Residue replacements in a nanobody against an ACT domain-containing protein from Eubacteriales

Target sequence: MERTLRAFIPNEPEVMMRVLALLKRKGYQMSKILMEESTMEAGAWLHITFNAESPLFSGAVNTLCKVVDVSAVEEVD

Starting nanobody: QVQLQESGGGLVQAGGSLRLSCAVSGSLISILMVGWYRQAPGKQREFVASIKSDGTTNYRDSVKGRFTISRDNAKNTVYLQMNSLKPEDTAVYYCNAITQSILNPDPYGAYWGQGTQVTVSS

Predicted complex (target, then binder):
Amino acid sequence: MERTLRAFIPNEPEVMMRVLALLKRKGYQMSKILMEESTMEAGAWLHITFNAESPLFSGAVNTLCKVVDVSAVEEVD
Amino acid sequence: QVQLQESGGGLVQAGGSLRLSCAVSGSLISILMVGWYRQAPGKQREFVASIKSDGTTNYRDSVKGRFTISRDNAKNTVYLQMNSLKPEDTAVYYCNAITQSILNPDPYGAYWGQGTQVTVSS
Repeated sequence: MERTLRAFIPNEPEVMMRVLALLKRKGYQMSKILMEESTMEAGAWLHITFNAESPLFSGAVNTLCKVVDVSAVEEVD
Repeated sequence: QVQLQESGGGLVQAGGSLRLSCAVSGSLISILMVGWYRQAPGKQREFVASIKSDGTTNYRDSVKGRFTISRDNAKNTVYLQMNSLKPEDTAVYYCNAITQSILNPDPYGAYWGQGTQVTVSS
């Protein structure tokens, strides 16, 4: 149904906004957005939940894998 | 079908080194990113390191300078060299591959290995 990814990015609002703007421009409809600062290392996990109206989930994954500031991408439950 | 095989785990004393391998097999695929993750008992799985198809690497802060991820394209294998190991590095280490296939209408997949145990004694 809804699917969630998380991407590890620098803990900078500008980077988060750029990632979200990119996904929005590609037609992704995001029902939940949560940025979780890491307490043990520099950076943050950006959690994004896509609704059923969004394009294929794999396209979001591929998009994020090509962003230089994104150091990890994974699907989460 | 894509398969990942981790190897190289074991028991090592603090300050020691291990090299993990993740062999990726499958026909008509390309690999967009390979990541190493780890999970200690009772804890959430956490990111360790990743390498993208263009060679870009990223590391968890706590392993920077100690761990090195690298790739051998001829063998389709990704390595994690772990130096200066500490007891807190003890975990099951998993590799994860994000792939692209030309055989599938949805060309991207995510695959996990079964994991390899790393134990660092003090």

The site spanned a target helix bearing Ser58 and Cys65, the following loop, and a strand running through Ser71 to Glu74. The nanobody's CDR1 and CDR3 met the helix, CDR2 lay along the loop and strand, and framework residues added contacts. Numbering is sequential along each chain, not by an antibody scheme.

All structures and binding outcomes here were computed, not measured. Each design was built on and compared with the template, meaning the best design so far. Replacements always refer to the nanobody.

1. The first design carried p.Ser50Phe in CDR2, where serine hydrogen-bonded to the backbone of target Ser71. Predicted affinity was lower, and the model could not place the nanobody reliably. Phenylalanine has no hydroxyl to make that bond and was probably too bulky so close to the strand.

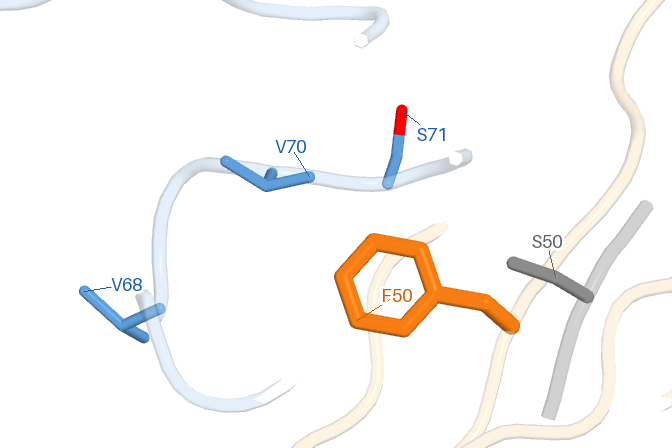
The p.Ser50Phe replacement near target Val68, Val70 and Ser71, with the old side chain gray, the new one orange and target residues blue. Dashes in these pictures mark polar contacts in a single prediction; the discussion ignores those that don't recur across predictions.

2. In p.Lys52Arg + p.Tyr108Asp, the original CDR2 lysine hydrogen-bonded to the backbone of target Cys65, Val67 and Val70, while the CDR3 tyrosine rested against target Ser58. The pair was predicted to destabilize the complex, and the binding geometry was uncertain. A broader cation at 52 or a charge replacing the ring at 108 could each have been responsible.

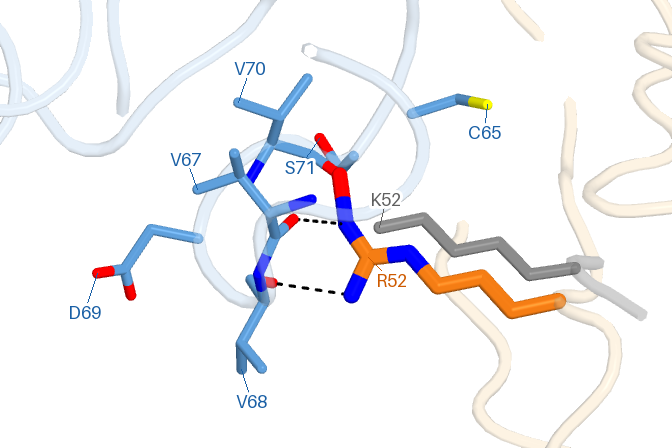
The p.Lys52Arg replacement beside target Cys65, Val67 and Val70.

3. Next came p.Ile98Phe + p.Pro105Gly + p.Asp106Glu, all in CDR3. Ile98 had touched target Cys65 and Val73, Pro105 had no lasting contact, and Asp106 hydrogen-bonded to target Ser58. Predicted affinity decreased. No dependable arrangement emerged; glycine may have loosened the loop, but the effects could not be separated.

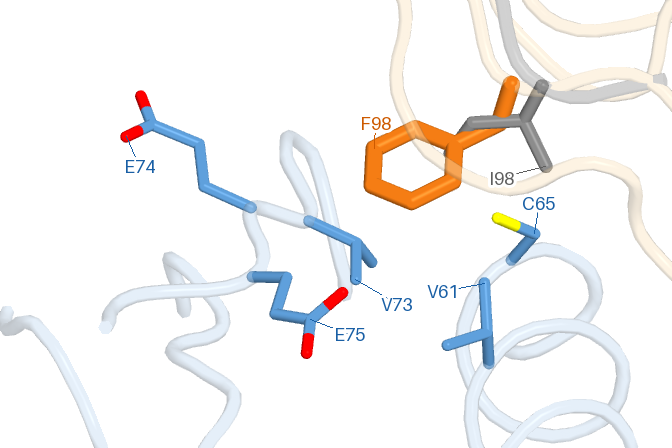
The p.Ile98Phe replacement among target Val61, Cys65 and Val73.

4. This design took p.Ile98Phe alone, enlarging the side chain that lay against target Cys65 and Val73. It was computed to be unfavorable, with the docking unresolved. Although the ring suited a nonpolar surface chemically, the starting loop may not have positioned it well.

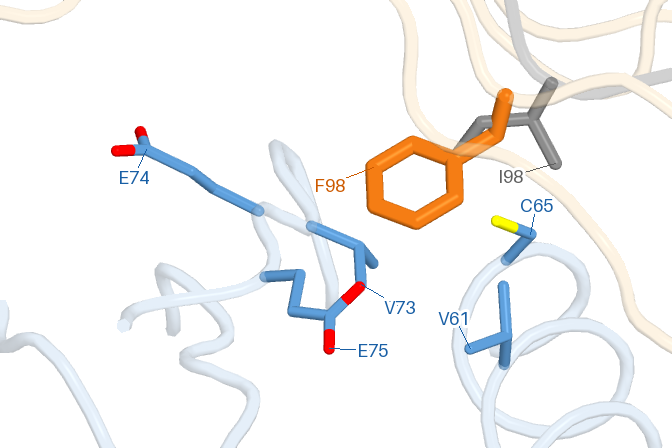
The p.Ile98Phe replacement facing target Cys65, Val73 and Glu74.

5. With p.Leu32Phe + p.Tyr108Leu, both changes faced the target helix, where CDR1 Leu32 had contacted Asn62 and Tyr108 had contacted Ser58. By the model, this nanobody was less likely to bind. Its placement was too uncertain to show whether added bulk at 32 or the lost ring at 108 mattered.

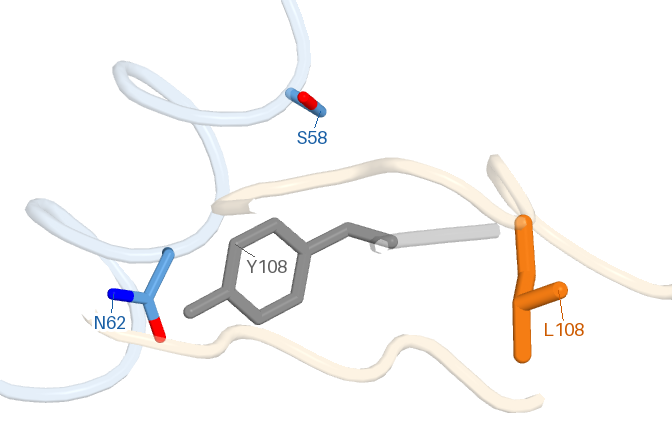
The p.Tyr108Leu replacement near target Ser58 and Asn62, overlaid on the template's pose.

6. The combination p.Ser50Leu + p.Tyr108Trp replaced the serine bonded to the target's Ser71 backbone and the tyrosine beside its Ser58. Predicted affinity fell, leaving no trustworthy contacts to inspect. Like phenylalanine, leucine at 50 gave up a small hydroxyl for nonpolar bulk, a plausible cost, though tryptophan may have contributed.

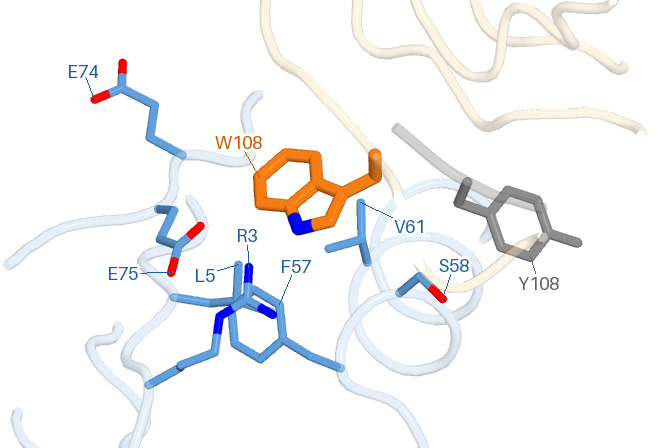
The p.Tyr108Trp replacement near target Phe57, Ser58 and Val61.

7. In p.Lys52Ile + p.Asn58Ser + p.Asp106His, Lys52 had bonded to the target backbone around Val67, CDR2 Asn58 had touched target Ser71, and Asp106 had bonded to target Ser58. The set was computed to be unfavorable and gave no settled complex. Isoleucine cannot donate side-chain hydrogen bonds, which offered one possible explanation.

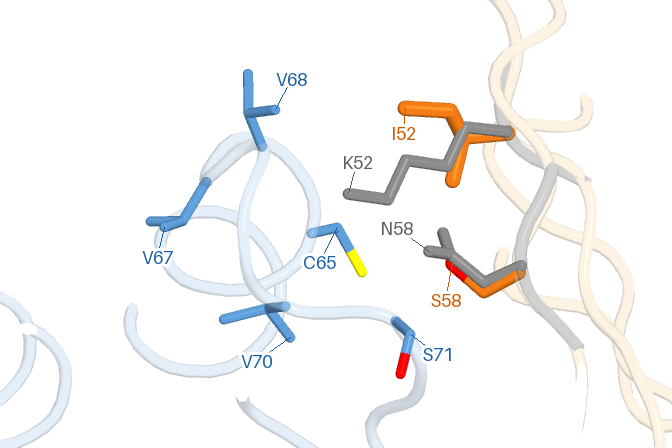
The p.Lys52Ile + p.Asn58Ser replacements near target Cys65, Val70 and Ser71, superimposed on the template's pose.

8. The design p.Lys52Val + p.Asp106Met + p.Tyr108Trp altered the backbone-binding lysine and both CDR3 residues that met target Ser58. Predicted affinity was lower, and the orientation remained doubtful. Stripping the polar groups from 52 and 106 may have cost their hydrogen bonds, but no replacement was isolated.

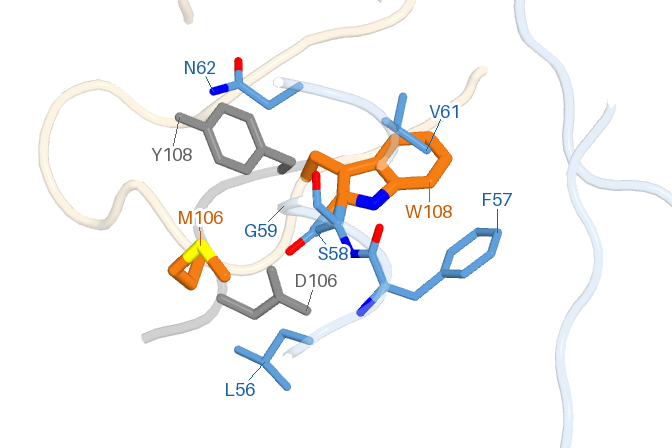
The p.Tyr108Trp + p.Asp106Met replacements near target Leu56, Phe57, Ser58 and Val61.

9. On its own, p.Tyr108Phe removed just the hydroxyl from the ring lying against target Ser58. This was predicted to destabilize the complex. The model offered no firm structure, and the tyrosine's contacts did not explain the loss.

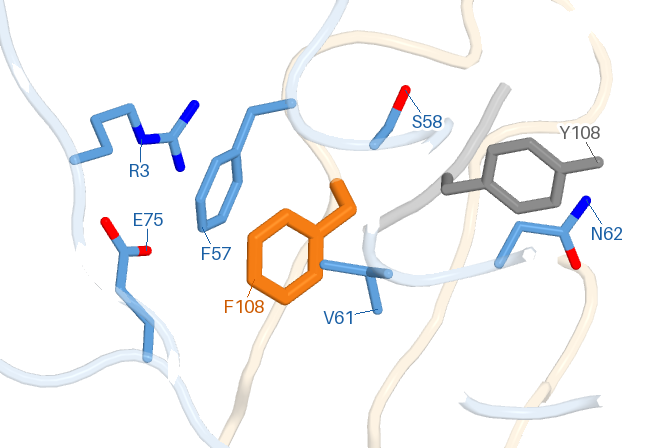
The p.Tyr108Phe replacement beside target Phe57, Ser58 and Val61.

10. The design p.Ile98Phe + p.Pro107Ala + p.Tyr108Phe changed the isoleucine on target Cys65 and Val73, a proline without steady contacts, and the tyrosine on target Ser58. Predicted affinity increased greatly, and this became the template. Phe98 contacted target Val61, Cys65, Val73 and Glu74, while Phe108 met Phe57, Ser58 and Val61. Ala107 stayed off the target.

The surrounding interface shifted too. Nanobody Phe47 reached target Phe8, Asn58 bonded to the target's Val68 backbone, and the Asp106 backbone bonded to target Arg3. Nanobody Met33, Tyr37 and Phe47 lost contact with target Cys65, Glu74 and Ala72, respectively. Since each phenylalanine had lowered predicted affinity alone, the gain apparently depended on the combination. Perhaps removing proline let both rings settle around target Val61, but alanine was never tested separately.

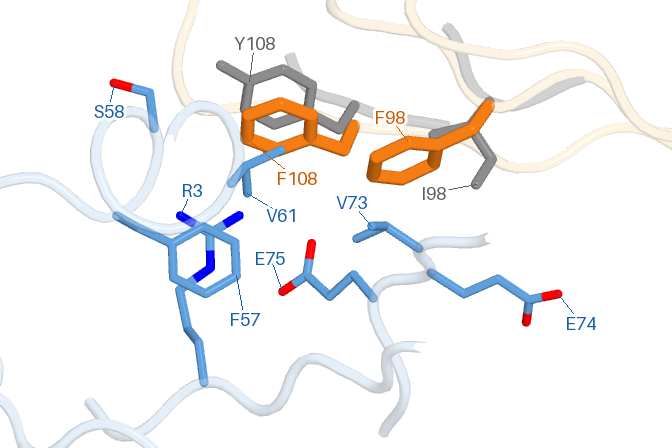
The p.Tyr108Phe + p.Ile98Phe replacements around target Phe57, Val61 and Val73, with the old nanobody overlaid on the new pose.

11. Next, p.Asp106Glu lengthened an acid that now formed a salt bridge and a main-chain hydrogen bond with target Arg3, and also bonded to the target's Ser58 backbone. Predicted affinity was higher, so the replacement was carried forward. Glutamate kept those interactions, lay against target Leu56 and Ser58, and added hydrogen bonds to the Phe57 backbone and Ser58 side chain. Its extra methylene probably brought the carboxylate closer to the start of the helix, where exposed backbone NH groups welcome a negative charge. Elsewhere, nanobody Met33 gained target Val73, and Asn58 lost its bond to target Val68.

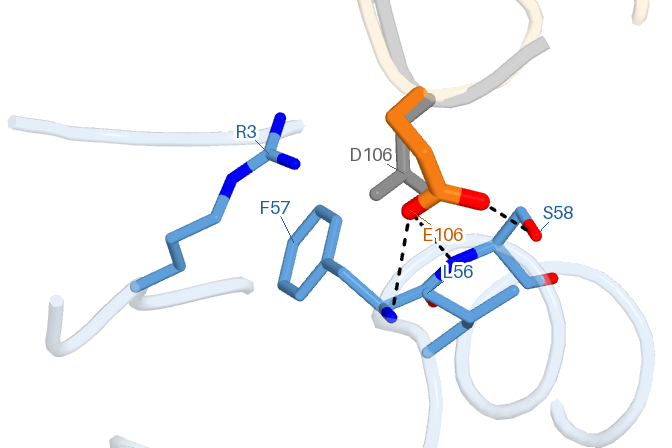
The p.Asp106Glu replacement with target Arg3, Leu56, Phe57 and Ser58.

12. In p.Lys52Arg + p.Asn58Met + p.Ala110Met, Lys52 had bonded to the backbone of target Cys65, Val67 and Val70, Asn58 had touched target Ser71, and CDR3 Ala110 had only grazed target Glu74. The set was computed to be strongly unfavorable. Yet Arg52 kept the backbone bonds and added target Val68, Met58 contacted target Asp69 and Ser71, and Met110 met target Glu74. Framework Gln44 also reached target Met40.

Meanwhile, nanobody Met33 lost target Val73 and Phe47 lost target Phe8. The larger side chains may have displaced this nonpolar packing, though the contacts did not single out a cause.

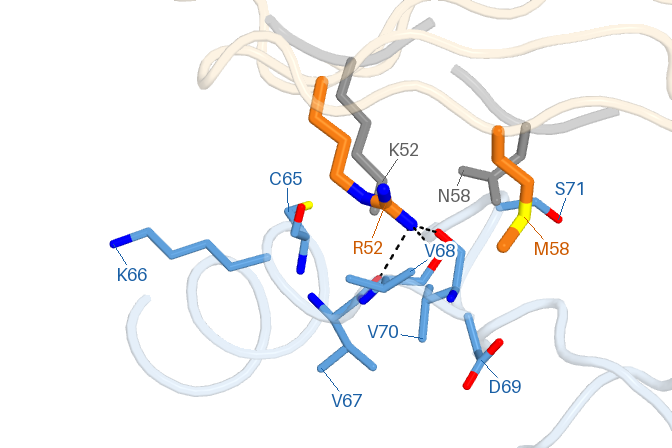
The p.Lys52Arg + p.Asn58Met replacements along target Cys65, Val68, Asp69 and Ser71.

13. The single replacement p.Lys52Glu reversed the charge that met the backbone of target Cys65, Val67 and Val70. Predicted affinity dropped sharply, and no credible docking remained. Lysine probably donated hydrogen bonds to carbonyl oxygens where the helix ends, whereas a carboxylate would repel them.

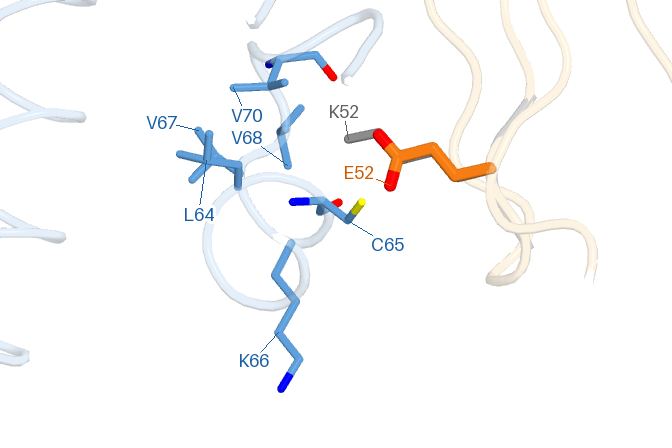
The p.Lys52Glu replacement near target Cys65, Val67 and Val70, overlaid on the template's pose.

14. The pair p.Met33Arg + p.Glu106Asp replaced the CDR1 methionine on target Ala72 and Val73 and shortened the glutamate engaging target Arg3 and Leu56 to Ser58. The model rated it much less likely to bind and could not fix its position. Aspartate had been compatible with a well-defined complex in design 10, so a charged arginine on a nonpolar patch was the likelier main cause.

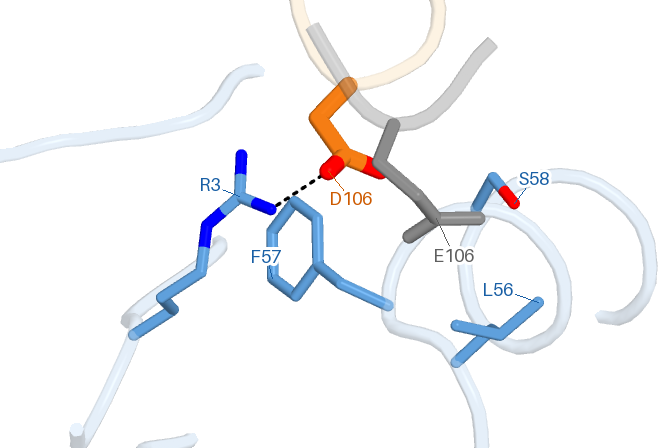
The p.Glu106Asp replacement beside target Arg3, Phe57 and Ser58.

15. With p.Phe98Ile, the starting residue returned in place of the ring contacting target Val61, Val73 and Glu74. The reversion was predicted to destabilize the complex severely, and the binding mode became uncertain. In the remodelled loop, isoleucine probably could not fill the space between helix and strand. Compared with design 4, this showed how much the preference at 98 depended on the rest of CDR3.

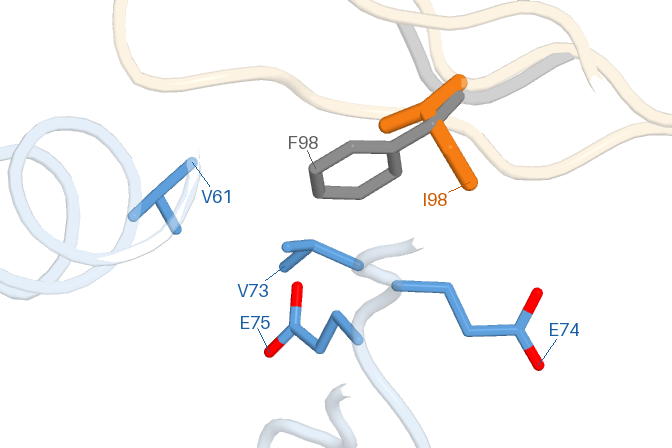
The p.Phe98Ile replacement near target Val61, Val73 and Glu74, superimposed on the template's pose.

16. In p.Ile102Leu + p.Ala110Asn, CDR3 Ile102 had no persistent target contact and Ala110 only brushed target Glu74. Predicted affinity increased, and both replacements were kept. Leu102 remained away from the target, while Asn110 sat against Glu74, plausibly a suitable polar neighbour for that acid. Nanobody Asn58 regained its bond to the target's Val68 backbone, and Glu106 lost its salt bridge to target Arg3. Neither replacement could be credited alone.

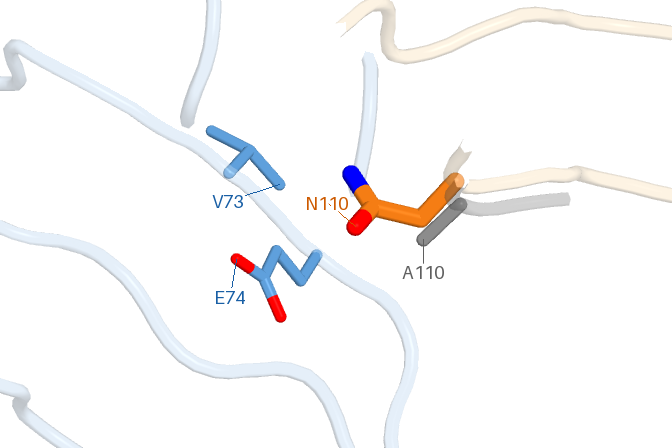
The p.Ala110Asn replacement beside target Val73 and Glu74.

Design 16 was the best overall, with a confidently modelled interface and much higher predicted affinity than the start. It carried p.Ile98Phe + p.Ile102Leu + p.Asp106Glu + p.Pro107Ala + p.Tyr108Phe + p.Ala110Asn, all in CDR3.

Final nanobody: QVQLQESGGGLVQAGGSLRLSCAVSGSLISILMVGWYRQAPGKQREFVASIKSDGTTNYRDSVKGRFTISRDNAKNTVYLQMNSLKPEDTAVYYCNAFTQSLLNPEAFGNYWGQGTQVTVSS

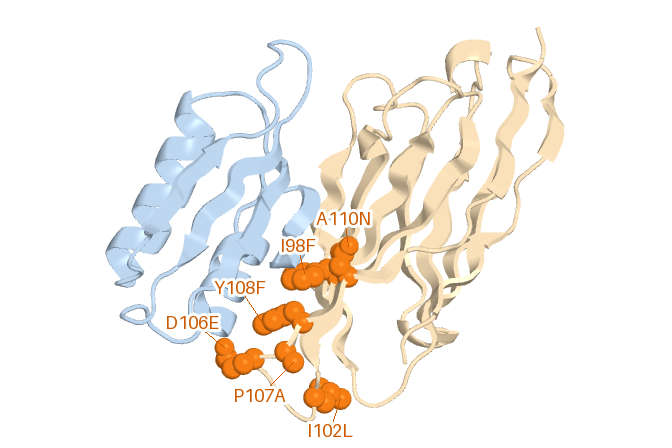
The whole final complex, with the target pale blue, the nanobody pale orange and side chains that differ from the start shown as orange spheres.

For this target, the predictions favored aromatic packing flanked by hydrogen bonds to the target backbone. Nanobody Phe98 and Phe108 covered the surface around target Phe57, Val61 and Val73, and helped only when introduced together alongside Ala107. In that setting, position 106 favored glutamate, long enough to bond to target Phe57 and Ser58; its salt bridge to Arg3 appeared dispensable. In CDR2, the best designs retained lysine at 52 for the backbone of target Cys65, Val67 and Val70, a small hydroxyl at 50 for target Ser71, and asparagine at 58. Nonpolar Met33 and Phe47 supported the interface along the target's strands, and asparagine at 110 was compatible with target Glu74.

The predictions argued most clearly against an acid at 52, a bulky nonpolar residue at 50, and returning to isoleucine at 98 once the loop was remodelled. Arginine at 33 and other residues at 52 were also suspect, though tested only in combinations.